# Mutations at the interface of a minibinder and a DUF6957 protein

The starting design is a helical minibinder of 82 residues that rests its second and third helices against a DUF6957 domain-containing protein from Pseudomonadota. All structures and changes in binding are computational predictions, not measurements.

Target sequence: MTIPDGLSKISSIIYGDGTPMTGCQLSDEEAMQWVRERYSNMEYCLVREWCWLDIDVSDEARDGLKKRALQPVVVYANNVVYDSRRRWDTGSWVKTSLLHRYDEGGAFMTFNSVYVLLGEGTRQTTTPEALRSLI

Starting design: SEEALRAALKALMERAAIAMEMLRDAKNGNDPEENGGLTAAQLKDIVTDYFEEILLLAGELGSDSEEEEEFLDEMESLIQSV

This is the structural model for those sequences.
Amino acid sequence: MTIPDGLSKISSIIYGDGTPMTGCQLSDEEAMQWVRERYSNMEYCLVREWCWLDIDVSDEARDGLKKRALQPVVVYANNVVYDSRRRWDTGSWVKTSLLHRYDEGGAFMTFNSVYVLLGEGTRQTTTPEALRSLI
Amino acid sequence: SEEALRAALKALMERAAIAMEMLRDAKNGNDPEENGGLTAAQLKDIVTDYFEEILLLAGELGSDSEEEEEFLDEMESLIQSV
Repeated sequence: MTIPDGLSKISSIIYGDGTPMTGCQLSDEEAMQWVRERYSNMEYCLVREWCWLDIDVSDEARDGLKKRALQPVVVYANNVVYDSRRRWDTGSWVKTSLLHRYDEGGAFMTFNSVYVLLGEGTRQTTTPEALRSLI
Repeated sequence: SEEALRAALKALMERAAIAMEMLRDAKNGNDPEENGGLTAAQLKDIVTDYFEEILLLAGELGSDSEEEEEFLDEMESLIQSV
């Protein structure tokens, strides 16, 4: 059944079947101050319970993204702690757009926002097809 | 199927073109009510989502047409101008 399969894929991502990955170790308040100072011209979003999703794409697709300063990576997060533009309520989930640049301090920068990946999360690989079924 | 994905790509580009026009209007300071109640920031997010979705889909298809590249260049330029 397509619906049960879709729920299983969402459950796998949401409940963190991937390998452990460390994010930003600052408190919520410290992280907010840090991102505002370091990325002062960007909107930001603090998230917890996140999953780093590497997207398995062809070499051609990867090169096409690279030409435009993008990487085939998104983050799915179950818990928005704070969003500077108030796009999501606290406790909401979010899926980011593609990665532009990652700061090892836990700042996942997209073209339009910086997502601070608070605490511990997971990492797994997915496909473009699987991502389309999540939306 | 490849046929279904190509149809999806064409449909995405058509919808993206509409969103791009709305973003250009919003960038020029037009009333949000004239843009369906969407701000320039909201429209930038929408156009960015289309841009990335088109990039991924074109990559899956191995598509490299000059028309698609020119469209993607135009989208990128517009996004970065806002």

On binder helix 2, K44, D45 and T48 meet the target loop carrying N112, E52 lies against target S97 and L98, and F51 and L55 lean on the target helix bearing L65 and R68. Binder helix 3 surrounds target R68 with the acids E69, D73 and E76.

Each step mutates the parent, the best design so far, and its outcome is computed relative to that parent. Mutations always refer to the binder.

## Step 1: K44D, E52Y and I79L

In the parent, K44 rests on target N112, I79 grazes it, and E52 hydrogen-bonds to the backbone of target L98. With K44D, E52Y and I79L, the modelled interface deteriorates sharply.

D44 forms a salt bridge with target R85, while Y52 lies against target L70, S97 and L98 without the backbone bond. Losing that bond may outweigh the added packing, although no mutation is isolated.

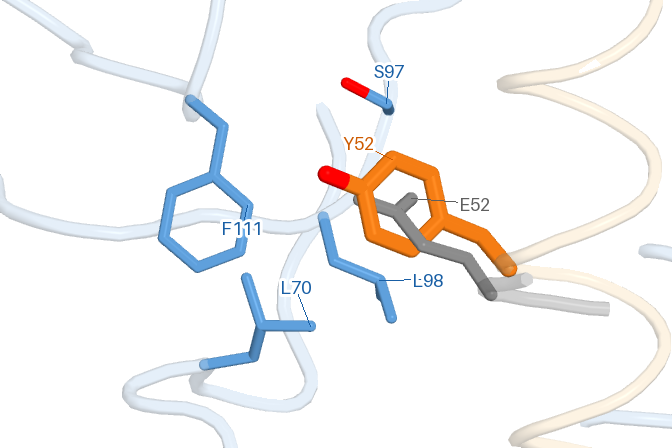
E52Y beside target L70, S97, L98 and F111, with the old side chain gray, the new one orange and target residues blue. The close-ups each come from a single predicted structure, whose polar contacts are dashed; the text follows the consensus of the predictions, so the two can differ.

## Step 2: E60D, S63K and E69Y

Binder E60 and E69 pair with target R132 and R68, respectively, and S63 has no stable contact. The combination of E60D, S63K and E69Y is strongly disfavored by the calculation.

The shorter D60 sits against target P128, near the like charge of target E129. Y69 hydrogen-bonds to target K67, and K63 brushes the target's E60. Trading salt bridges for possible repulsion is a plausible cause.

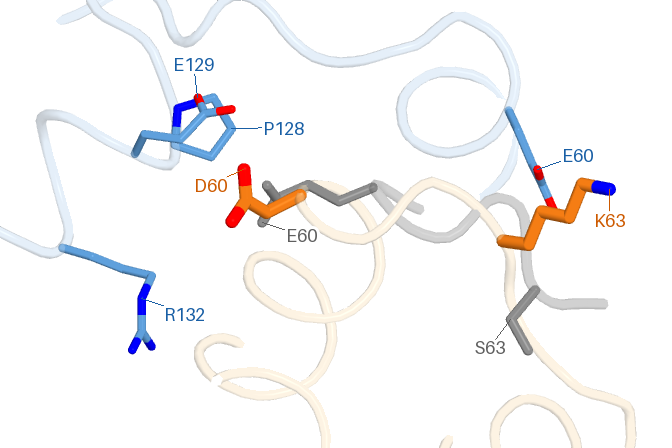
E60D and S63K with target E60, P128, E129 and R132.

## Step 3: Y50L and L55I

Y50L changes a residue with no lasting target contact, and L55I one that lies on target L65 and R68. The modelled interface improves, and both mutations are carried forward.

I55 additionally reaches target G64, while L50 stays off the target. Binder L56 now meets target L65, and the backbone of binder G59 bonds to target S58. Helix 2 may sit more snugly, through either mutation.

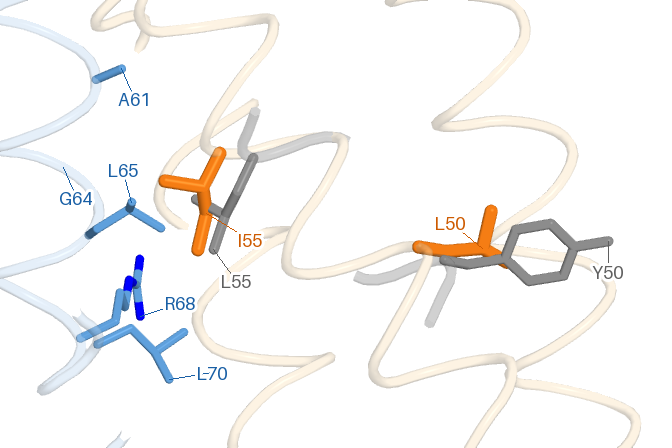
L55I and Y50L with target G64, L65 and R68.

## Step 4: F51Y and E52W

F51 nestles against target R68, L70 and F111, and E52 bonds to the target L98 backbone. When F51Y and E52W are introduced, the calculation heavily disfavors the design.

Y51 keeps the same partners. W52 touches target L98 and L131 but lacks the backbone bond, and binder G59 releases target S58. As in step 1, an aromatic ring seems a poor substitute for this carboxylate.

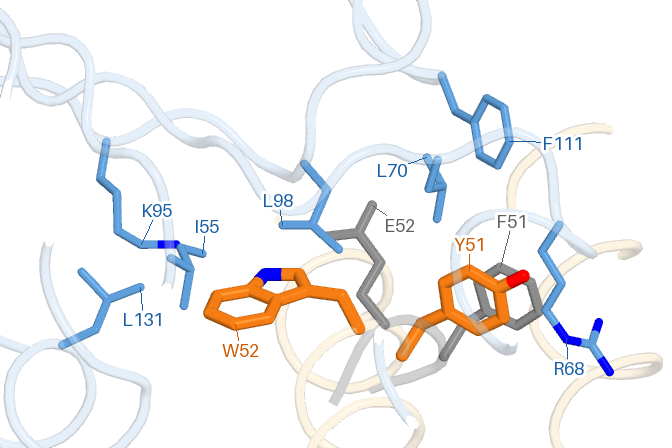
E52W and F51Y with target R68, L70, L98, F111 and L131.

## Step 5: E53S and I79A

E53S shortens an acid paired with target R132, and I79A trims a side chain that skims target F111 and N112. A large deterioration of the modelled interface follows.

Neither new residue holds a target contact, and binder E52, I55 and L56 each lose some packing. The missing salt bridge may be responsible, or alanine may give the binder's helices less support.

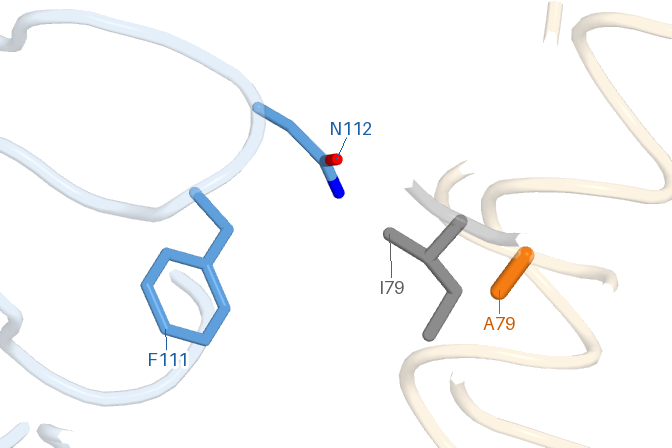
I79A beside target F111 and N112.

## Step 6: F51Y and L56M

F51Y adds a hydroxyl to the ring lying on target R68, L70 and F111, while L56M replaces a leucine touching target L65. The modelled interface fares about the same, and the parent stays.

Y51 retains only target R68, and M56 still meets target L65, plausibly as a comparable hydrophobic group. The tolerance of F51Y here points to E52W as the likelier problem in step 4.

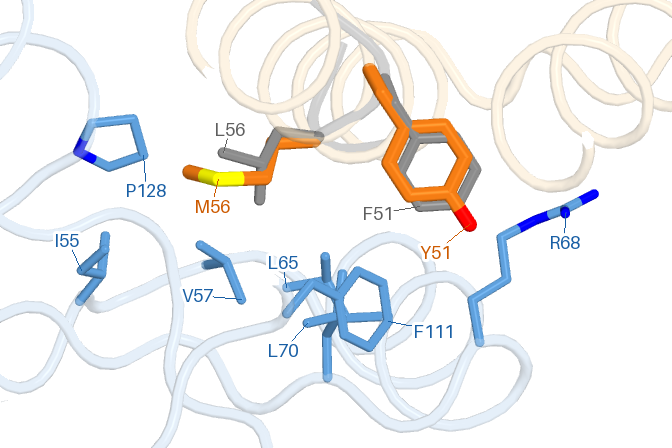
L56M and F51Y with target V57, L65, R68, L70 and F111.

## Step 7: Q42N and E69A

Q42 just reaches target R85, whereas E69 forms salt bridges with target K67 and R68. Q42N with E69A is neither favored nor disfavored, so neither is kept.

N42 remains marginal, and A69 only grazes target R68. The lost bridges appear dispensable, perhaps because binder D73 and E76 still offer negative charge nearby.

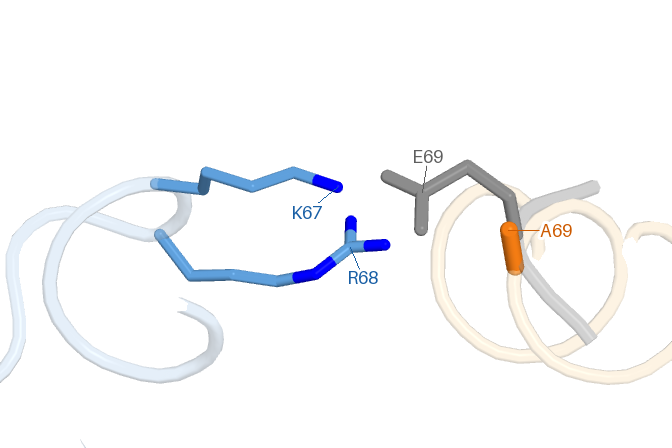
E69A beside target K67 and R68.

## Step 8: N30E, A58K and S77E

N30E, A58K and S77E put charges in a loop, helix 2 and helix 3, at sites without stable target contacts. The calculation finds little difference, and the parent is retained.

None of the new side chains engages the target, which probably explains the result, although the backbone of binder A41 gains a bond to target R85.

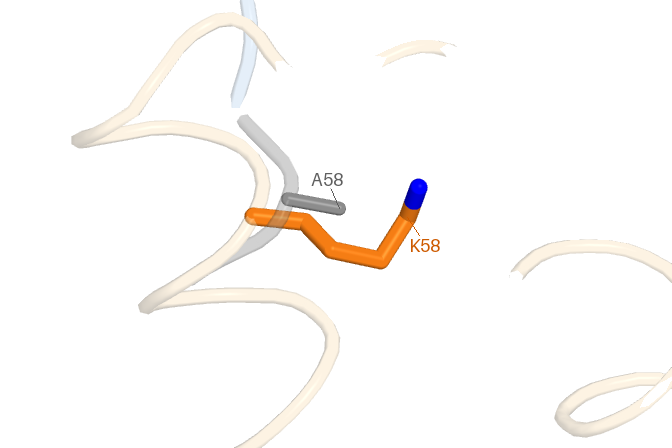
A58K, with no target residue close enough to draw.

## Step 9: T48H and G59L

T48 rests on target F111 and hydrogen-bonds to target N112, while the G59 backbone bonds to target S58. Under T48H and G59L, the modelled interface deteriorates greatly.

H48 keeps both partners, but neighboring binder K44 and D45 lose contacts with target N112. L59 meets target A61 and gives up the backbone bond. Extra bulk at either site may displace helix 2.

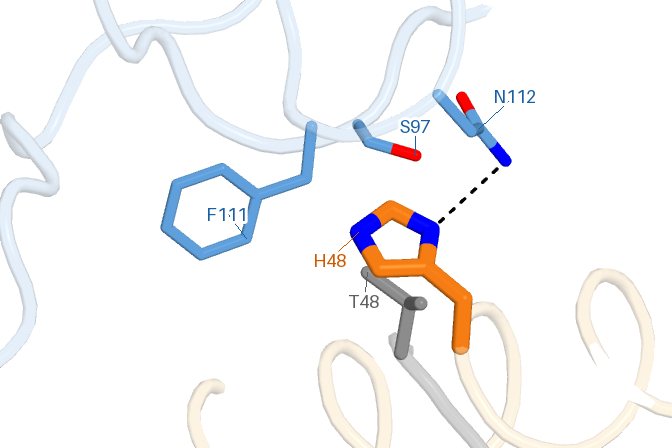
T48H with target S97, F111 and N112.

## Step 10: D45E and I55L

D45E lengthens an acid that pairs with target R85 and bonds to target N112. I55L restores leucine where isoleucine touches target G64, L65 and R68. The calculation favors the pair, which enters the parent.

E45 bridges to target R87, lies against target W88 and keeps its hydrogen bond. Binder A41 and Q42 also settle on target R87, while L55 loses target G64. Glutamate's longer reach is the likely benefit, though it is not tested alone.

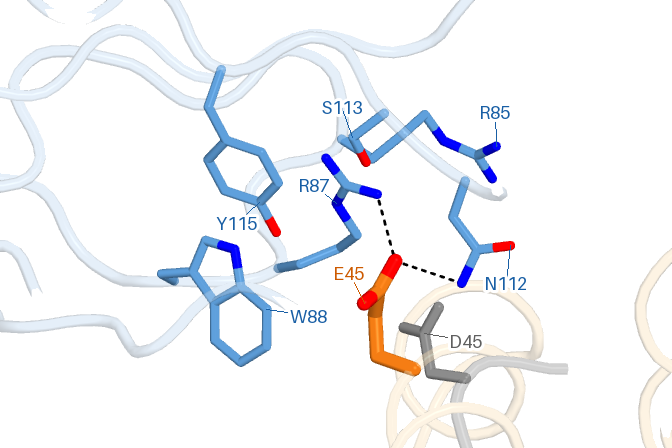
D45E with target R85, R87, W88 and N112.

## Step 11: L5F, L55F and L72F

L55 lies on target L65 and R68, while L5 and L72 only skim target R132 and R68, respectively. With L5F, L55F and L72F, the modelled interface deteriorates.

F55 adds target G64, and the other rings remain peripheral. These contacts do not explain the decline.

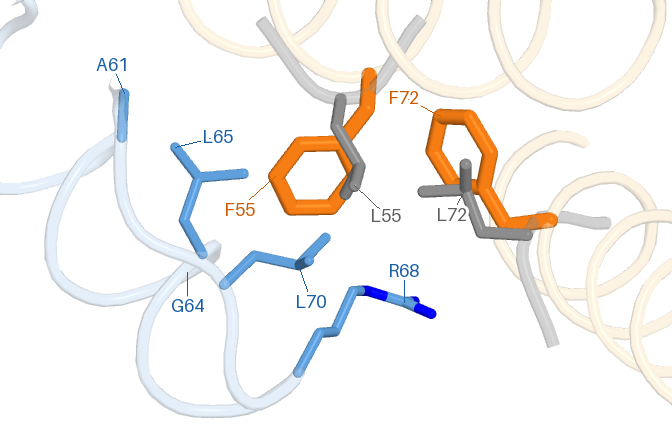
L55F and L72F with target G64, L65 and R68.

## Step 12: K44L and S63K

K44L removes the charge from a side chain resting on target N112, and S63K adds one at a loop position without a stable contact. This design is strongly disfavored by the calculation.

L44 still touches target N112, and K63 brushes the target's E60, so the contacts offer no clear cause. S63K also features in the large decline of step 2, leaving both mutations suspect.

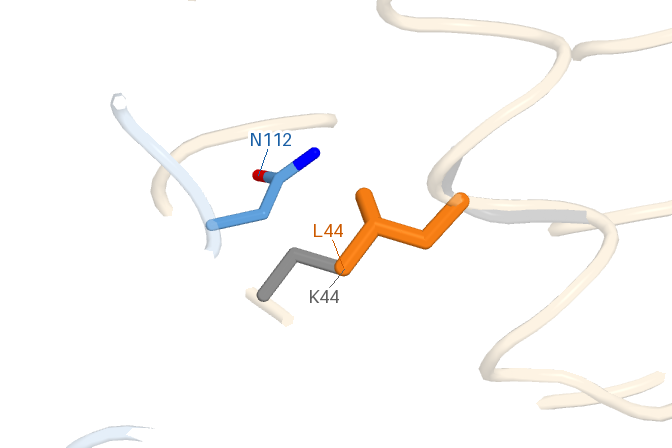
K44L beside target N112.

## Step 13: E53W and L57E

In this parent, E53 has no lasting target contact and L57 only grazes target R132. E53W with L57E leaves the modelled interface about level, and is not adopted.

W53 spreads over target P128, L131, R132 and I135. E57 pairs with target R132 as binder E60 lets go of it, suggesting an exchange of partners with little net gain.

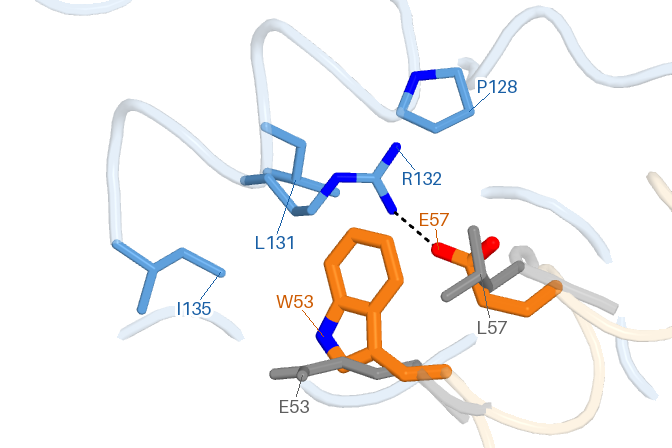
E53W and L57E with target P128, L131, R132 and I135.

## Step 14: A40Q, L55I and L56I

A40 makes no stable contact, L55 lies on target L65 and R68, and L56 skims target V57 and L65. Together, A40Q, L55I and L56I improve the modelled interface, and all are carried forward.

I55 covers target G64 and L65, I56 meets target V57 and P128, and Q40 remains unengaged. Binder F51 and E52 gain packing, and binder E53 again pairs with target R132. Side chains branched near the backbone may fit this patch more closely.

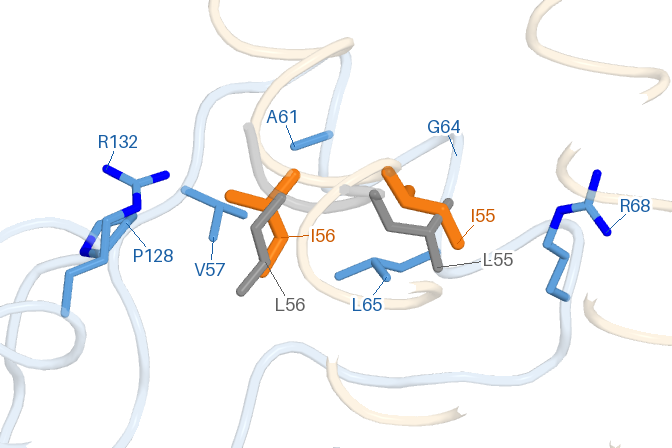
L55I and L56I with target V57, G64, L65 and P128.

## Step 15: A4K and L72I

A4K alters a helix 1 site with no stable target contact, and L72I a residue at the edge of target R68. The calculation is essentially indifferent, and the parent stands.

K4 finds no target partner. I72 leans more fully on target R68, apparently to little effect.

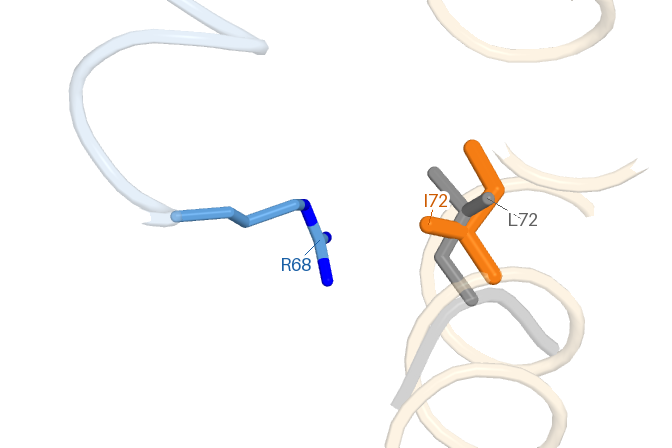
L72I beside target R68.

## Step 16: E21Q and L72I

E21Q neutralizes an acid that does not engage the target, while L72I again changes the leucine grazing target R68. The modelled interface neither improves nor deteriorates appreciably, and both mutations are dropped.

Q21 stays unengaged and I72 again rests on target R68, supporting the inference that this contact adds little.

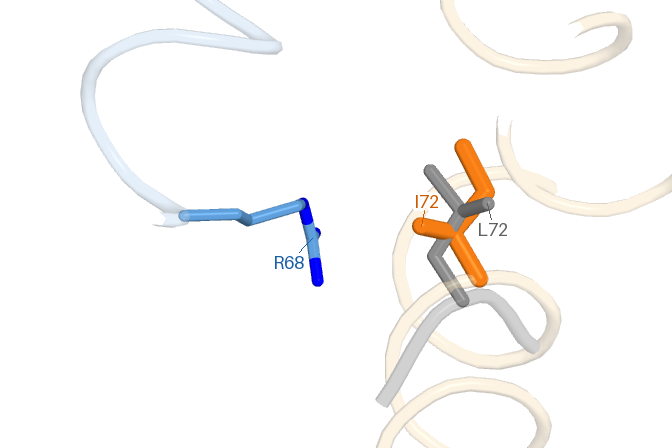
L72I with target R68.

## Step 17: K44E and E69L

K44 rests on target N112, and E69 pairs with target K67 and R68. K44E with E69L is disfavored by the calculation.

E44 only skims target R85 and N112, and L69 loses the salt bridges. Since their loss is tolerated in step 7, K44E is the likelier cause, perhaps because lysine's charge and length suit this site.

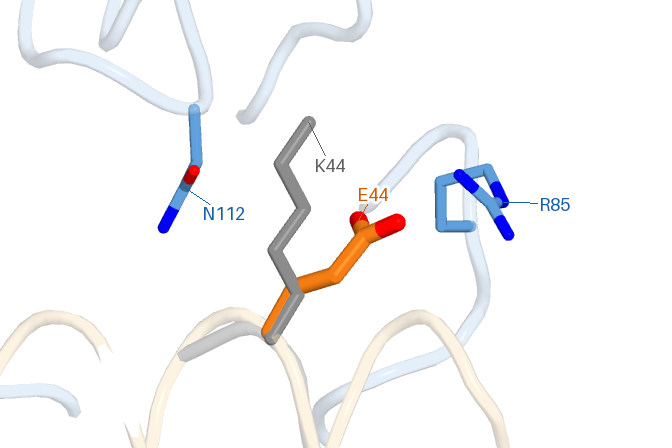
K44E beside target R85 and N112.

## The final design: A40Q, D45E, Y50L, L55I and L56I

The design from step 14 is the best overall. The calculation strongly favors it over the start and predicts its interface with confidence.

Final sequence: SEEALRAALKALMERAAIAMEMLRDAKNGNDPEENGGLTQAQLKEIVTDLFEEIIILAGELGSDSEEEEEFLDEMESLIQSV

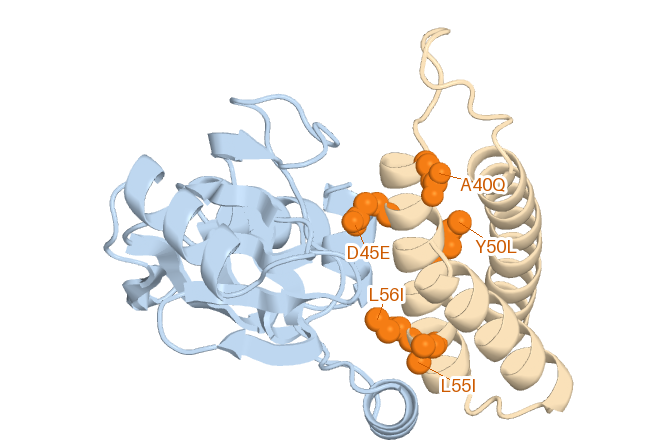
The final complex, with the target pale blue, the binder pale orange and side chains that differ from the start as orange spheres.

## What this target wants from a binder

The predictions favor an interface carried by binder helix 2, with a hydrophobic patch flanked by acids. Glutamate at binder position 45 reaches target R87, W88 and N112, and glutamate at 52 bonds to the target L98 backbone. Binder D49 pairs with target K95, binder E53 and E60 with target R132, and the helix 3 acids with target R68, although binder E69 appears expendable.

For packing, the favored design places an aromatic ring at 51 against target R68 and F111, and isoleucines at 55 and 56 over target V57, G64, L65 and P128. Leucine also serves at 55. The design keeps lysine at 44 and threonine at 48 beside target N112, and glycine at 59 beside target S58.

The predictions argue most clearly against aromatic residues at binder position 52 and against replacing K44. Designs that enlarge 48 and 59, shorten binder E60, replace I79, or carry S63K or the added phenylalanines are also disfavored. Because every step combines mutations, these preferences for individual positions remain inferences.